The target was the DUF2007 domain-containing protein from Moorella.

Target sequence: MPDQWVTVAVRDWIEAQLIKGLLESSGFLVRLQAEPLGKVYGLTVSPMGMVLIQVPESLAEQARTLLAAEKGEETSGAG

Starting antibody Fv, with heavy (HC) and light (LC) chains each numbered sequentially: VH: QVQLVQSGAEVKKPGASVKVSCKASGYTFTKYIMNWMRQAPGQGLEWMGWILPKNGYTTYADKFQGRVTFTLDTSISTAYMELSRLRSDDTAVYYCARAPTGGGRSFELDIWGQGTLVTVSS VL: DVVMTQSPLSLPVTLGQPASISCRSSQSILDSFGQTQLHWYLQKPGQSPQLLIYEVSNRFSGVPDRFSGSGSGTDFTLKISRVEAEDVGVYYCMQFKDGRITFGQGTKLEIK

Predicted starting complex, target first:
């Protein structure tokens, strides 16, 4: 079965392209989608410039791990 | 005002490493991505990669992958570029330059450092 | 990688006359959101590059209106309607797409 695209991050316009570059340099296939996928009906605001960063499902956990490991921000009480 | 100030010129032997600093002032360091370029004598501009000060994410141009490392010291709003295993053809002026990252903005390099000459010779 | 090719590489111009610089990409740089991150820089002798035009056609703050940019897809042009002495230097186009940057080779503009 073909691998399905799943979202691993949501970023604004420029950051999404930066993250695509980061992931592709690590060998991931990446798709950017300008509109949110699977929005739940309700209080959702249509974000201007928000981009879904997607990879094949089989690679999603590796991509999420890479994005978490590359993070330079420190989170106080990260628990 | 807004500026990027780089460390001074360096003379290195082949095989050594060099670390160039780029200190930002006059703006919120974490709202802009830092890019590194170089320019060999008489030649054009060459992009080396970027680092996002907000979270430390990096991308390196393929040519420099494995030889270049970007780091940060956010407490003093400073970015660093380290190039290892230097060769004579690494002789160049090295530049830092910032680009916006937020708000659906375009990715233009609006402020550049003054440049750092690195000379690699025996 | 996207290759950016400028022409001409050397551009002698008579003061007060127009100048035109071409920049061509090896593939379309129109992104999936309909934007084109094509920017132009001027490096005056002995100086760092400075931004002139961003996103094909928008003049950066303080850039005189004699500078204009145009183009789409793979073909882009920077025009100077009347060249002044302060315009001497090397002009670079730059693309950003998919988290990567490529510069053209540069066009050296000189007053003849």
């Amino acid at each position: 079965m073909p691998d399905q695209w799943v979202t691993v991050a949501v970023r604004d316009w420029i950051e999404a392209q930066l993250i695509k570059g980061l992931l592709e340099s690590s060998g991931f296939l990446v798709r950017l989608q300008a509109e949110p996928l699977g929005k739940v009906y309700g209080l959702t605001v249509s974000p201007m410039g928000m981009v879904l960063i997607q990879v094949p499902e089989s690679l999603a956990e590796q991509a999420r791990t890479l994005l978490a490991a590359e993070k330079g921000e420190e989170t106080s009480g990260a628990g | 005002q807004v500026q990027l100030v780089q460390s001074g010129a360096e003379v290195k032997k082949p095989g050594a490493s060099v670390k160039v600093s780029c200190k930002a002032s006059g703006y919120t360091f974490t709202k802009y991505i830092m890019n590194w370029m170089r320019q060999a004598p008489g030649q054009g501009l060459e992009w080396m990669g970027w680092i996002l000060p907000k979270n430390g994410y990096t991308t390196y141009a393929d040519k420099f992958q494995g030889r270049v490392t970007f780091t940060l010291d956010t407490s003093i709003s400073t970015a660093y570029m380290e190039l290892s295993r230097l060769r004579s053809d690494d002789t160049a002026v090295y530049y830092c330059a910032r680009a916006p990252t937020g708000g659906g903005r375009s990715f233009e390099l609006d402020i550049w450092g003054q440049g750092t000459l690195v000379t690699v010779s025996s | 990688d996207v290759v950016m090719t400028q022409s001409p590489l050397s551009l002698p111009v008579t003061l007060g006359q127009p100048a035109s610089i071409s920049c061509r990409s090896s593939q379309s740089i129109l992104d999936s959101f309909g934007q084109t991150q094509l920017h132009w820089y001027l490096q005056k002798p002995g100086q760092s590059p400075q931004l002139l035009i961003y996103e094909v056609s928008n003049r950066f703050s303080g850039v005189p209106d004699r500078f204009s940019g145009s183009g789409s897809g793979t073909d882009f042009t920077l025009k100077i309607s009347r060249v002044e002495a302060e315009d001497v230097g090397v002009y670079y186009c730059m693309q950003f797409k998919d988290g990567r940057i490529t510069f053209g080779q540069g066009t050296k503009l000189e007053i003849k």

All structures and effects on binding reported here came from computation rather than measurement.

## Design 1

Mutating HC asparagine 55 to arginine (CDR-H2) and HC glycine 104 to serine (CDR-H3) strengthened predicted binding. HC Asn55 had only grazed target Glu70 and Lys71, whereas the arginine formed a backbone-to-backbone hydrogen bond with Lys71, despite lying near the like-charged target Arg11. HC residue 104 remained peripheral. The pose shifted, costing HC Lys54 its salt bridge to target Glu15 and HC Tyr57 some packing, so the contacts did not clearly explain the gain. This design became the parent sequence.

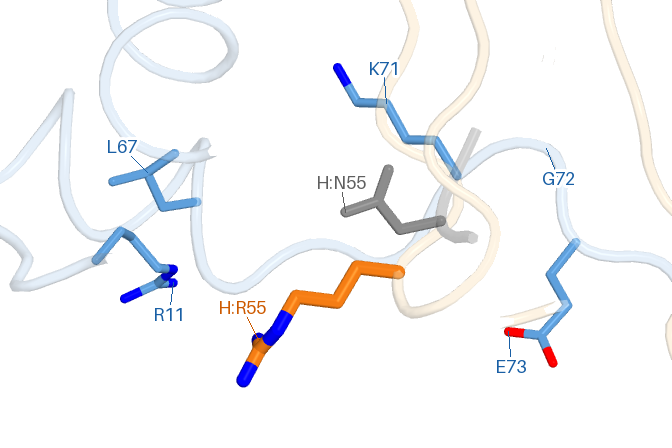
HC asparagine 55 to arginine (old side chain gray, new orange), with target Arg11, Leu67 and Lys71 in blue. Each close-up shows one of several predicted models, with close polar atoms joined by dashes; the discussion ignores those that don't recur across predictions.

## Design 2

With LC phenylalanine 96 changed to lysine in CDR-L3, predicted affinity was far lower. The ring had packed against Gln17 and Leu18 on a target helix, and the variant could not be docked reliably. Placing a charge against leucine was probably costly. The parent sequence was retained.

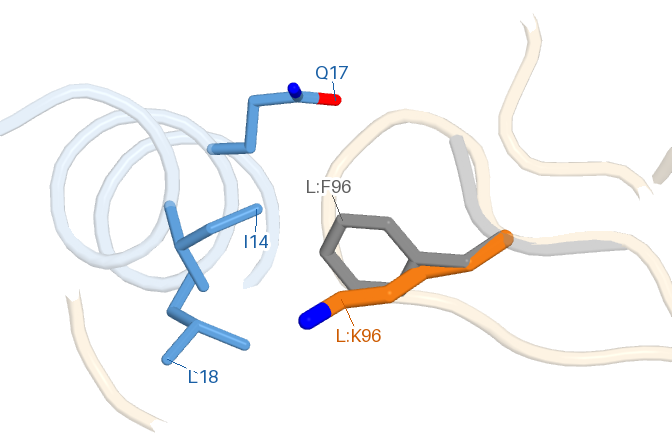
LC phenylalanine 96 to lysine, overlaid on the parent pose beside target Ile14, Gln17 and Leu18.

## Design 3

This design combined HC tryptophan 50 to valine, arginine 55 to glutamate and glycine 56 to glutamate in CDR-H2 with HC phenylalanine 107 to tryptophan in CDR-H3. Predicted binding was much weaker, and no dependable pose emerged. HC Trp50 and Phe107 had both rested against target Leu18, so resizing them may have disrupted this hydrophobic contact, although the new negative charges could also have contributed.

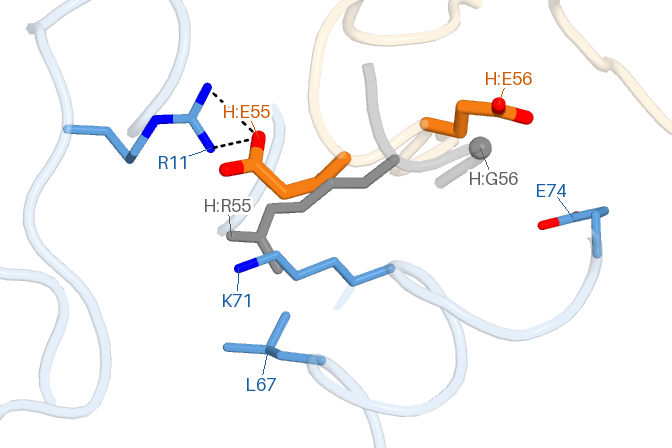
HC arginine 55 and glycine 56, each to glutamate, with target Arg11, Leu67, Lys71 and Glu74.

## Design 4

Shortening HC isoleucine 33 to valine in CDR-H1 gave higher predicted affinity. Isoleucine had packed against target Leu18, which valine scarcely reached. Reduced contact did not itself explain the gain, but the smaller side chain may have eased crowding among the aromatic rings around that leucine. The mutation joined the parent sequence.

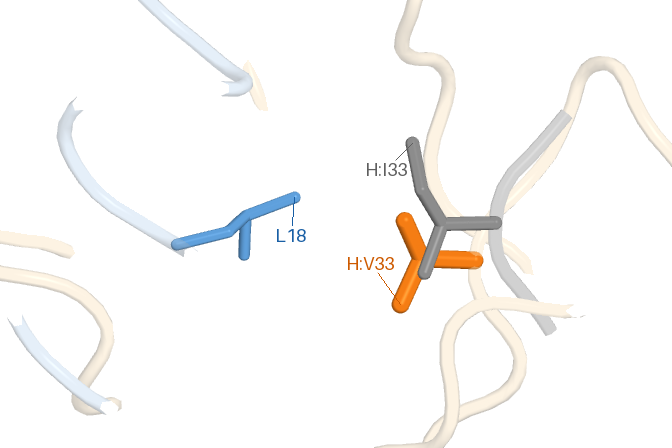
HC isoleucine 33 to valine, beside target Leu18.

## Design 5

HC tyrosine 57 to methionine (CDR-H2), paired with LC aspartate 31 to leucine (CDR-L1), weakened predicted binding. The tyrosine had lain against target Ile19, Leu22 and Leu67 and hydrogen-bonded to the Leu67 backbone. In a shifted pose, methionine contacted target Ile19 and Glu70 without that bond. LC residue 31 exchanged a hydrogen bond to target Gln17 for packing against target Trp13. Either lost bond could have mattered, and neither mutation was kept.

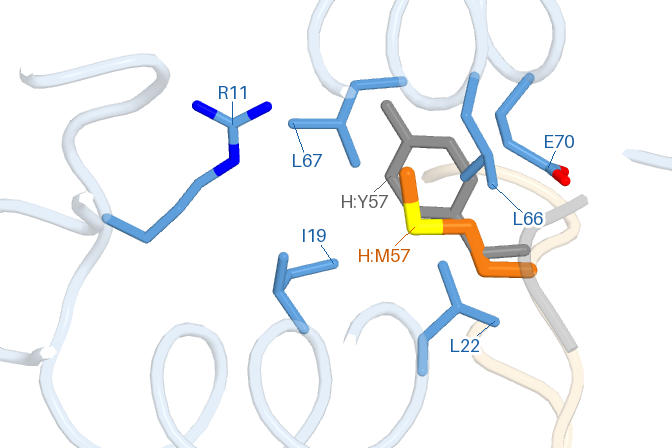
HC tyrosine 57 to methionine, with target Ile19, Leu22, Leu67 and Glu70.

## Design 6

In CDR-H3, HC arginine 105 to phenylalanine and HC serine 106 to tryptophan together lowered predicted affinity. Phenylalanine lay against target Trp13 as arginine had, and tryptophan, like serine, only brushed target Ile14. The rings thus gained no new partners, and the contacts left the decline unexplained.

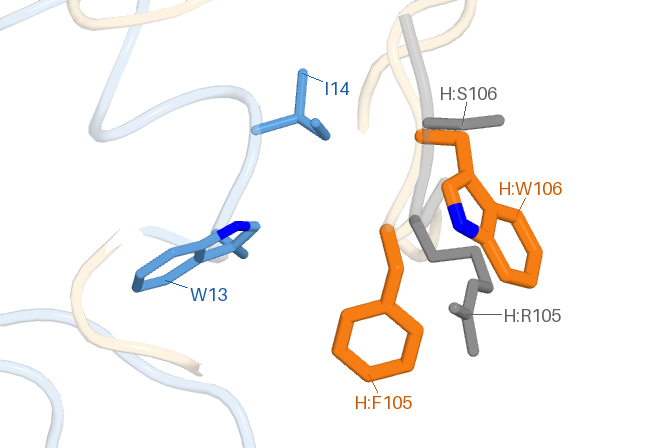
HC arginine 105 to phenylalanine and serine 106 to tryptophan, near target Trp13 and Ile14.

## Design 7

The mutations were HC tyrosine 57 to leucine, HC proline 100 to tyrosine (CDR-H3), and LC lysine 97 to histidine and arginine 100 to lysine (CDR-L3). Predicted binding was far weaker. HC Leu57 packed against target Leu22 and Glu70 but lost Ile19 and Leu67, including the backbone hydrogen bond. HC residue 100 and LC residue 97 stayed marginal. A hydrogen bond from LC Lys100 to target Ser25 and added packing elsewhere apparently did not compensate.

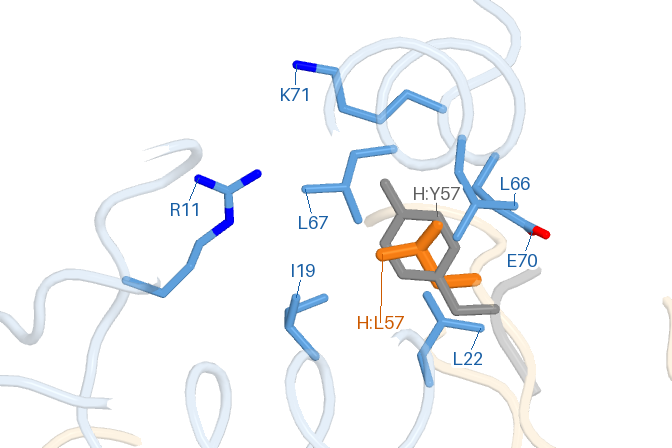
HC tyrosine 57 to leucine, with target Ile19, Leu22, Leu67 and Glu70.

## Design 8

After mutation of HC phenylalanine 107 to valine and LC aspartate 31 to alanine, predicted affinity was lower. The phenylalanine had spanned target Ile14 and Leu18, while valine reached only Ile14. LC Ala31 rested against target Trp13 but could not keep the hydrogen bond to target Gln17, and HC Gly103 lost its backbone bond to target Asp12. Any of these losses may have contributed.

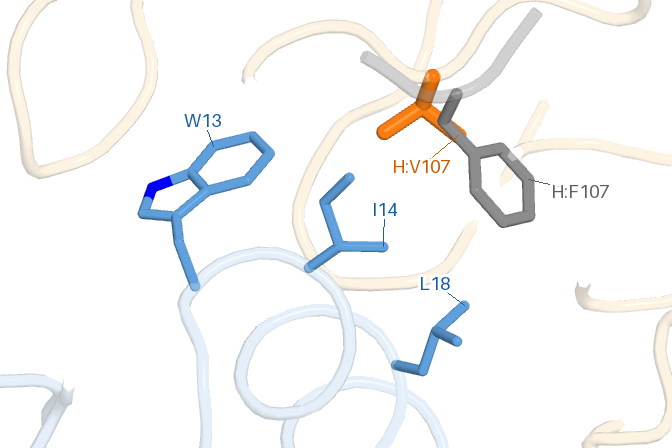
HC phenylalanine 107 to valine, with target Trp13, Ile14 and Leu18.

## Design 9

HC tyrosine 57 to serine, glycine 103 to asparagine and arginine 105 to glycine, together with LC glycine 99 to serine, made predicted binding much weaker. No reliable pose was obtained. In the parent sequence, the backbones of HC Gly103 (CDR-H3) and LC Gly99 (CDR-L3) had bonded to target Asp12 and Gln17, respectively. Added side chains may have strained these loops, while the other mutations removed large packing groups.

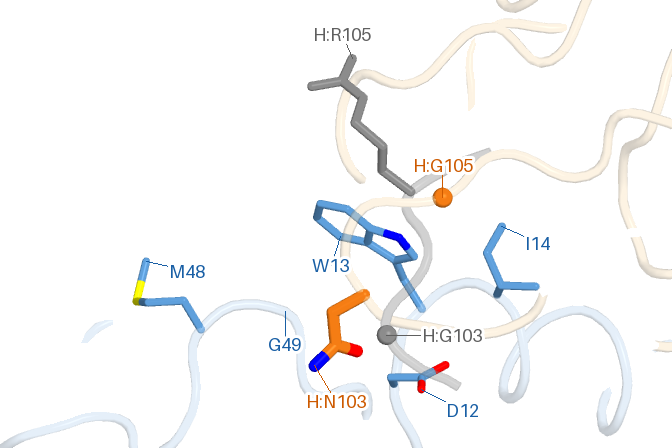
HC glycine 103 to asparagine and arginine 105 to glycine, overlaid on the parent pose with target Asp12, Trp13 and Met48.

## Design 10

The single mutation HC tyrosine 57 to arginine sharply lowered predicted affinity and left no credible pose. A flexible, charged side chain was presumably a poor substitute for a ring lying across hydrophobic target Ile19, Leu22 and Leu67. The tyrosine stayed in the parent sequence.

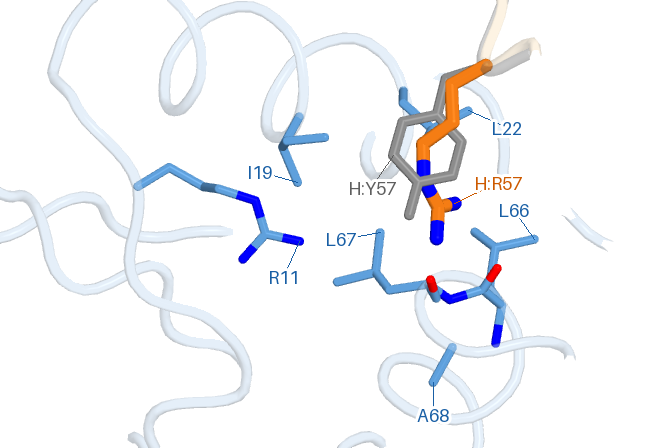
HC tyrosine 57 to arginine, overlaid on the parent pose with target Arg11, Ile19, Leu22 and Leu67.

## Design 11

When HC glycine 103 to aspartate accompanied LC phenylalanine 96 to leucine, predicted binding was weaker. HC residue 103 lost its backbone bond to target Asp12, possibly through charge repulsion or lost glycine flexibility. LC Leu96 merely grazed target Leu18, where the ring had covered both Gln17 and Leu18. The pose moved, and LC Asp98 lost its hydrogen bond to target Gln17 and its packing against target Lys20.

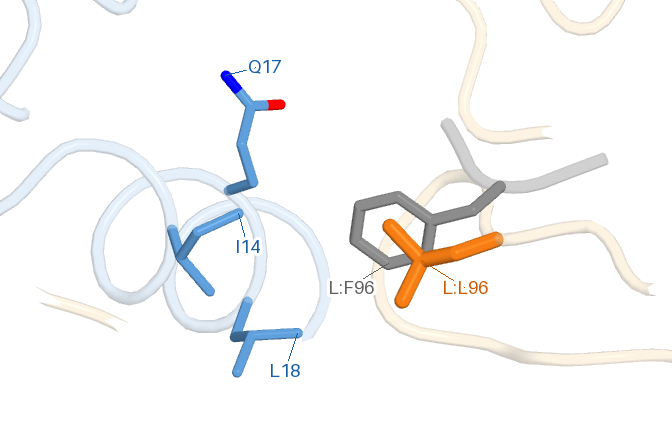
LC phenylalanine 96 to leucine, with target Ile14, Gln17 and Leu18.

## Design 12

Changing HC valine 33 to phenylalanine and HC threonine 101 to asparagine (CDR-H3) gave far lower predicted affinity, with no trustworthy pose. Both parent residues had lightly touched target Leu18. A bulky ring at HC position 33 may have overcrowded this region, consistent with valine outperforming isoleucine, but its effect was not isolated.

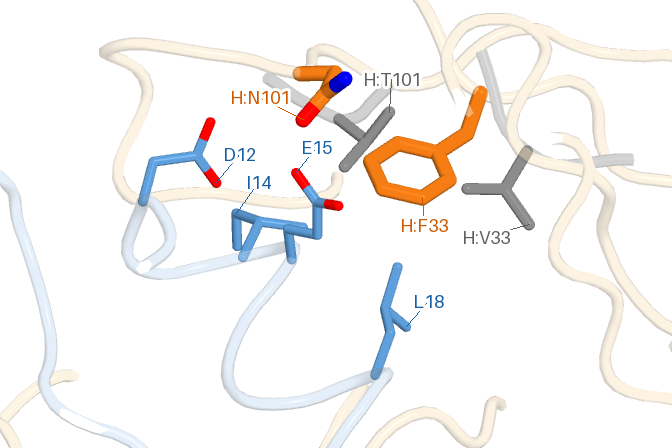
HC valine 33 to phenylalanine and threonine 101 to asparagine, with target Ile14, Glu15 and Leu18.

## Design 13

This design carried HC tyrosine 57 to arginine, HC glycine 103 to asparagine, LC serine 32 to isoleucine (CDR-L1) and LC lysine 97 to phenylalanine. Its predicted binding was weaker than that of the parent sequence. In a shifted pose, HC Arg57 kept contact with target Leu22 and the bond to target Leu67, but left Ile19 and approached the positive target Arg11. HC Asn103 bonded to the backbone of target Val45 instead of to Asp12, and LC Phe97 made no stable contact. Unlike serine, LC Ile32 packed against target Trp13, Leu32 and Gln33. The new contacts may explain why the decline was smaller than with HC Arg57 alone.

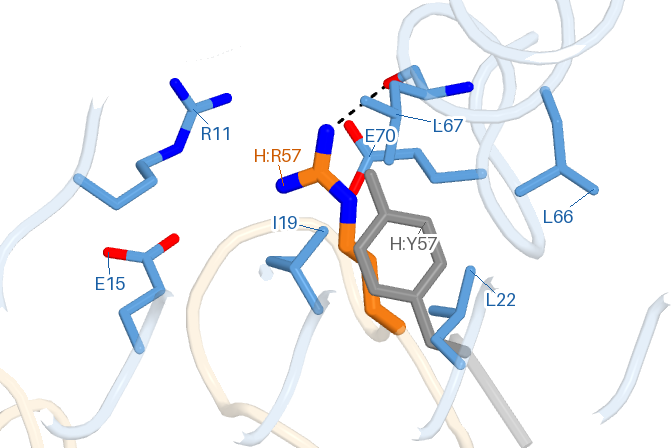
HC tyrosine 57 to arginine, with target Arg11, Leu22, Leu67 and Glu70.

## Design 14

HC tryptophan 50 to methionine, arginine 55 to glutamine and arginine 105 to phenylalanine were combined with LC aspartate 98 to tyrosine (CDR-L3). Predicted affinity was much lower, and the complex could not be modelled with confidence. Removing the LC Asp98 salt bridge to target Lys20 and the HC Trp50 ring beside target Leu18 offered plausible, though inseparable, explanations.

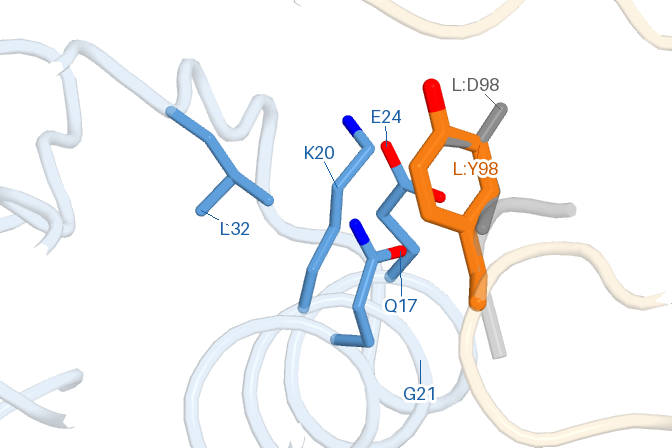
LC aspartate 98 to tyrosine, with target Gln17, Lys20 and Glu24.

## Design 15

With HC arginine 55 to serine, threonine 59 to tyrosine and serine 106 to arginine, plus LC serine 32 to isoleucine, predicted binding was stronger. In CDR-H2, HC residue 59 traded a hydrogen bond to the target Leu22 backbone for packing over target Gly21 and Ser25, small helix residues that can leave room for a ring. LC Ile32 engaged target Trp13 and Ala34, where serine had made no lasting contact. HC residues 55 and 106 were peripheral in both parent and variant. Elsewhere, HC Tyr57 regained target Lys71, and LC Arg100 formed a salt bridge with target Glu24. No mutation could be credited individually, and all were carried forward.

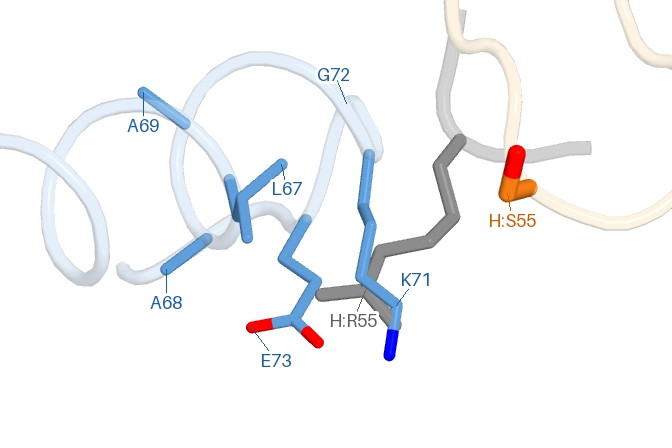
HC arginine 55 to serine, with target Lys71, Gly72 and Glu73.

## Final sequence and target preferences

Design 15 was the best overall, with far stronger predicted binding than the start and an interface modelled with moderate confidence. It differed from the start by HC Val33, Ser55, Tyr59, Ser104 and Arg106, and LC Ile32.

Final sequence: VH: QVQLVQSGAEVKKPGASVKVSCKASGYTFTKYVMNWMRQAPGQGLEWMGWILPKSGYTYYADKFQGRVTFTLDTSISTAYMELSRLRSDDTAVYYCARAPTGGSRRFELDIWGQGTLVTVSS VL: DVVMTQSPLSLPVTLGQPASISCRSSQSILDIFGQTQLHWYLQKPGQSPQLLIYEVSNRFSGVPDRFSGSGSGTDFTLKISRVEAEDVGVYYCMQFKDGRITFGQGTKLEIK

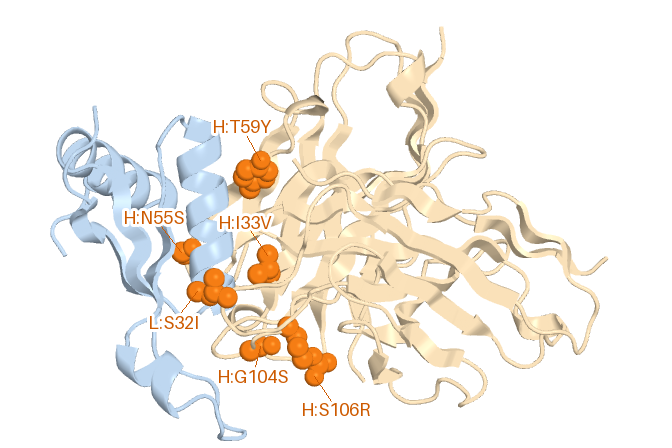
The final complex, with the target pale blue, the binder pale orange and side chains differing from the start as orange spheres.

The predictions favored aromatic side chains around target Leu18, supplied by HC Trp50, HC Phe107 and LC Phe96, with a small valine nearby at HC position 33. They also favored tyrosine at HC position 57, which combined packing across target Ile19, Leu22 and Leu67 with a backbone hydrogen bond. The preferred polar contacts paired LC Asp98 with target Lys20 and LC Arg100 with target Glu24, while the backbones of HC Gly103 and LC Gly99 engaged target Asp12 and Gln17. A ring at HC position 59 and a hydrophobic LC residue 32 beside target Trp13 were supported only in combination with other mutations.

The clearest changes to avoid were positive charges replacing HC Tyr57 or LC Phe96. Combined mutations also argued, less directly, against bulk at HC position 33, shrinking the rings around target Leu18, and removing LC Asp31 or Asp98.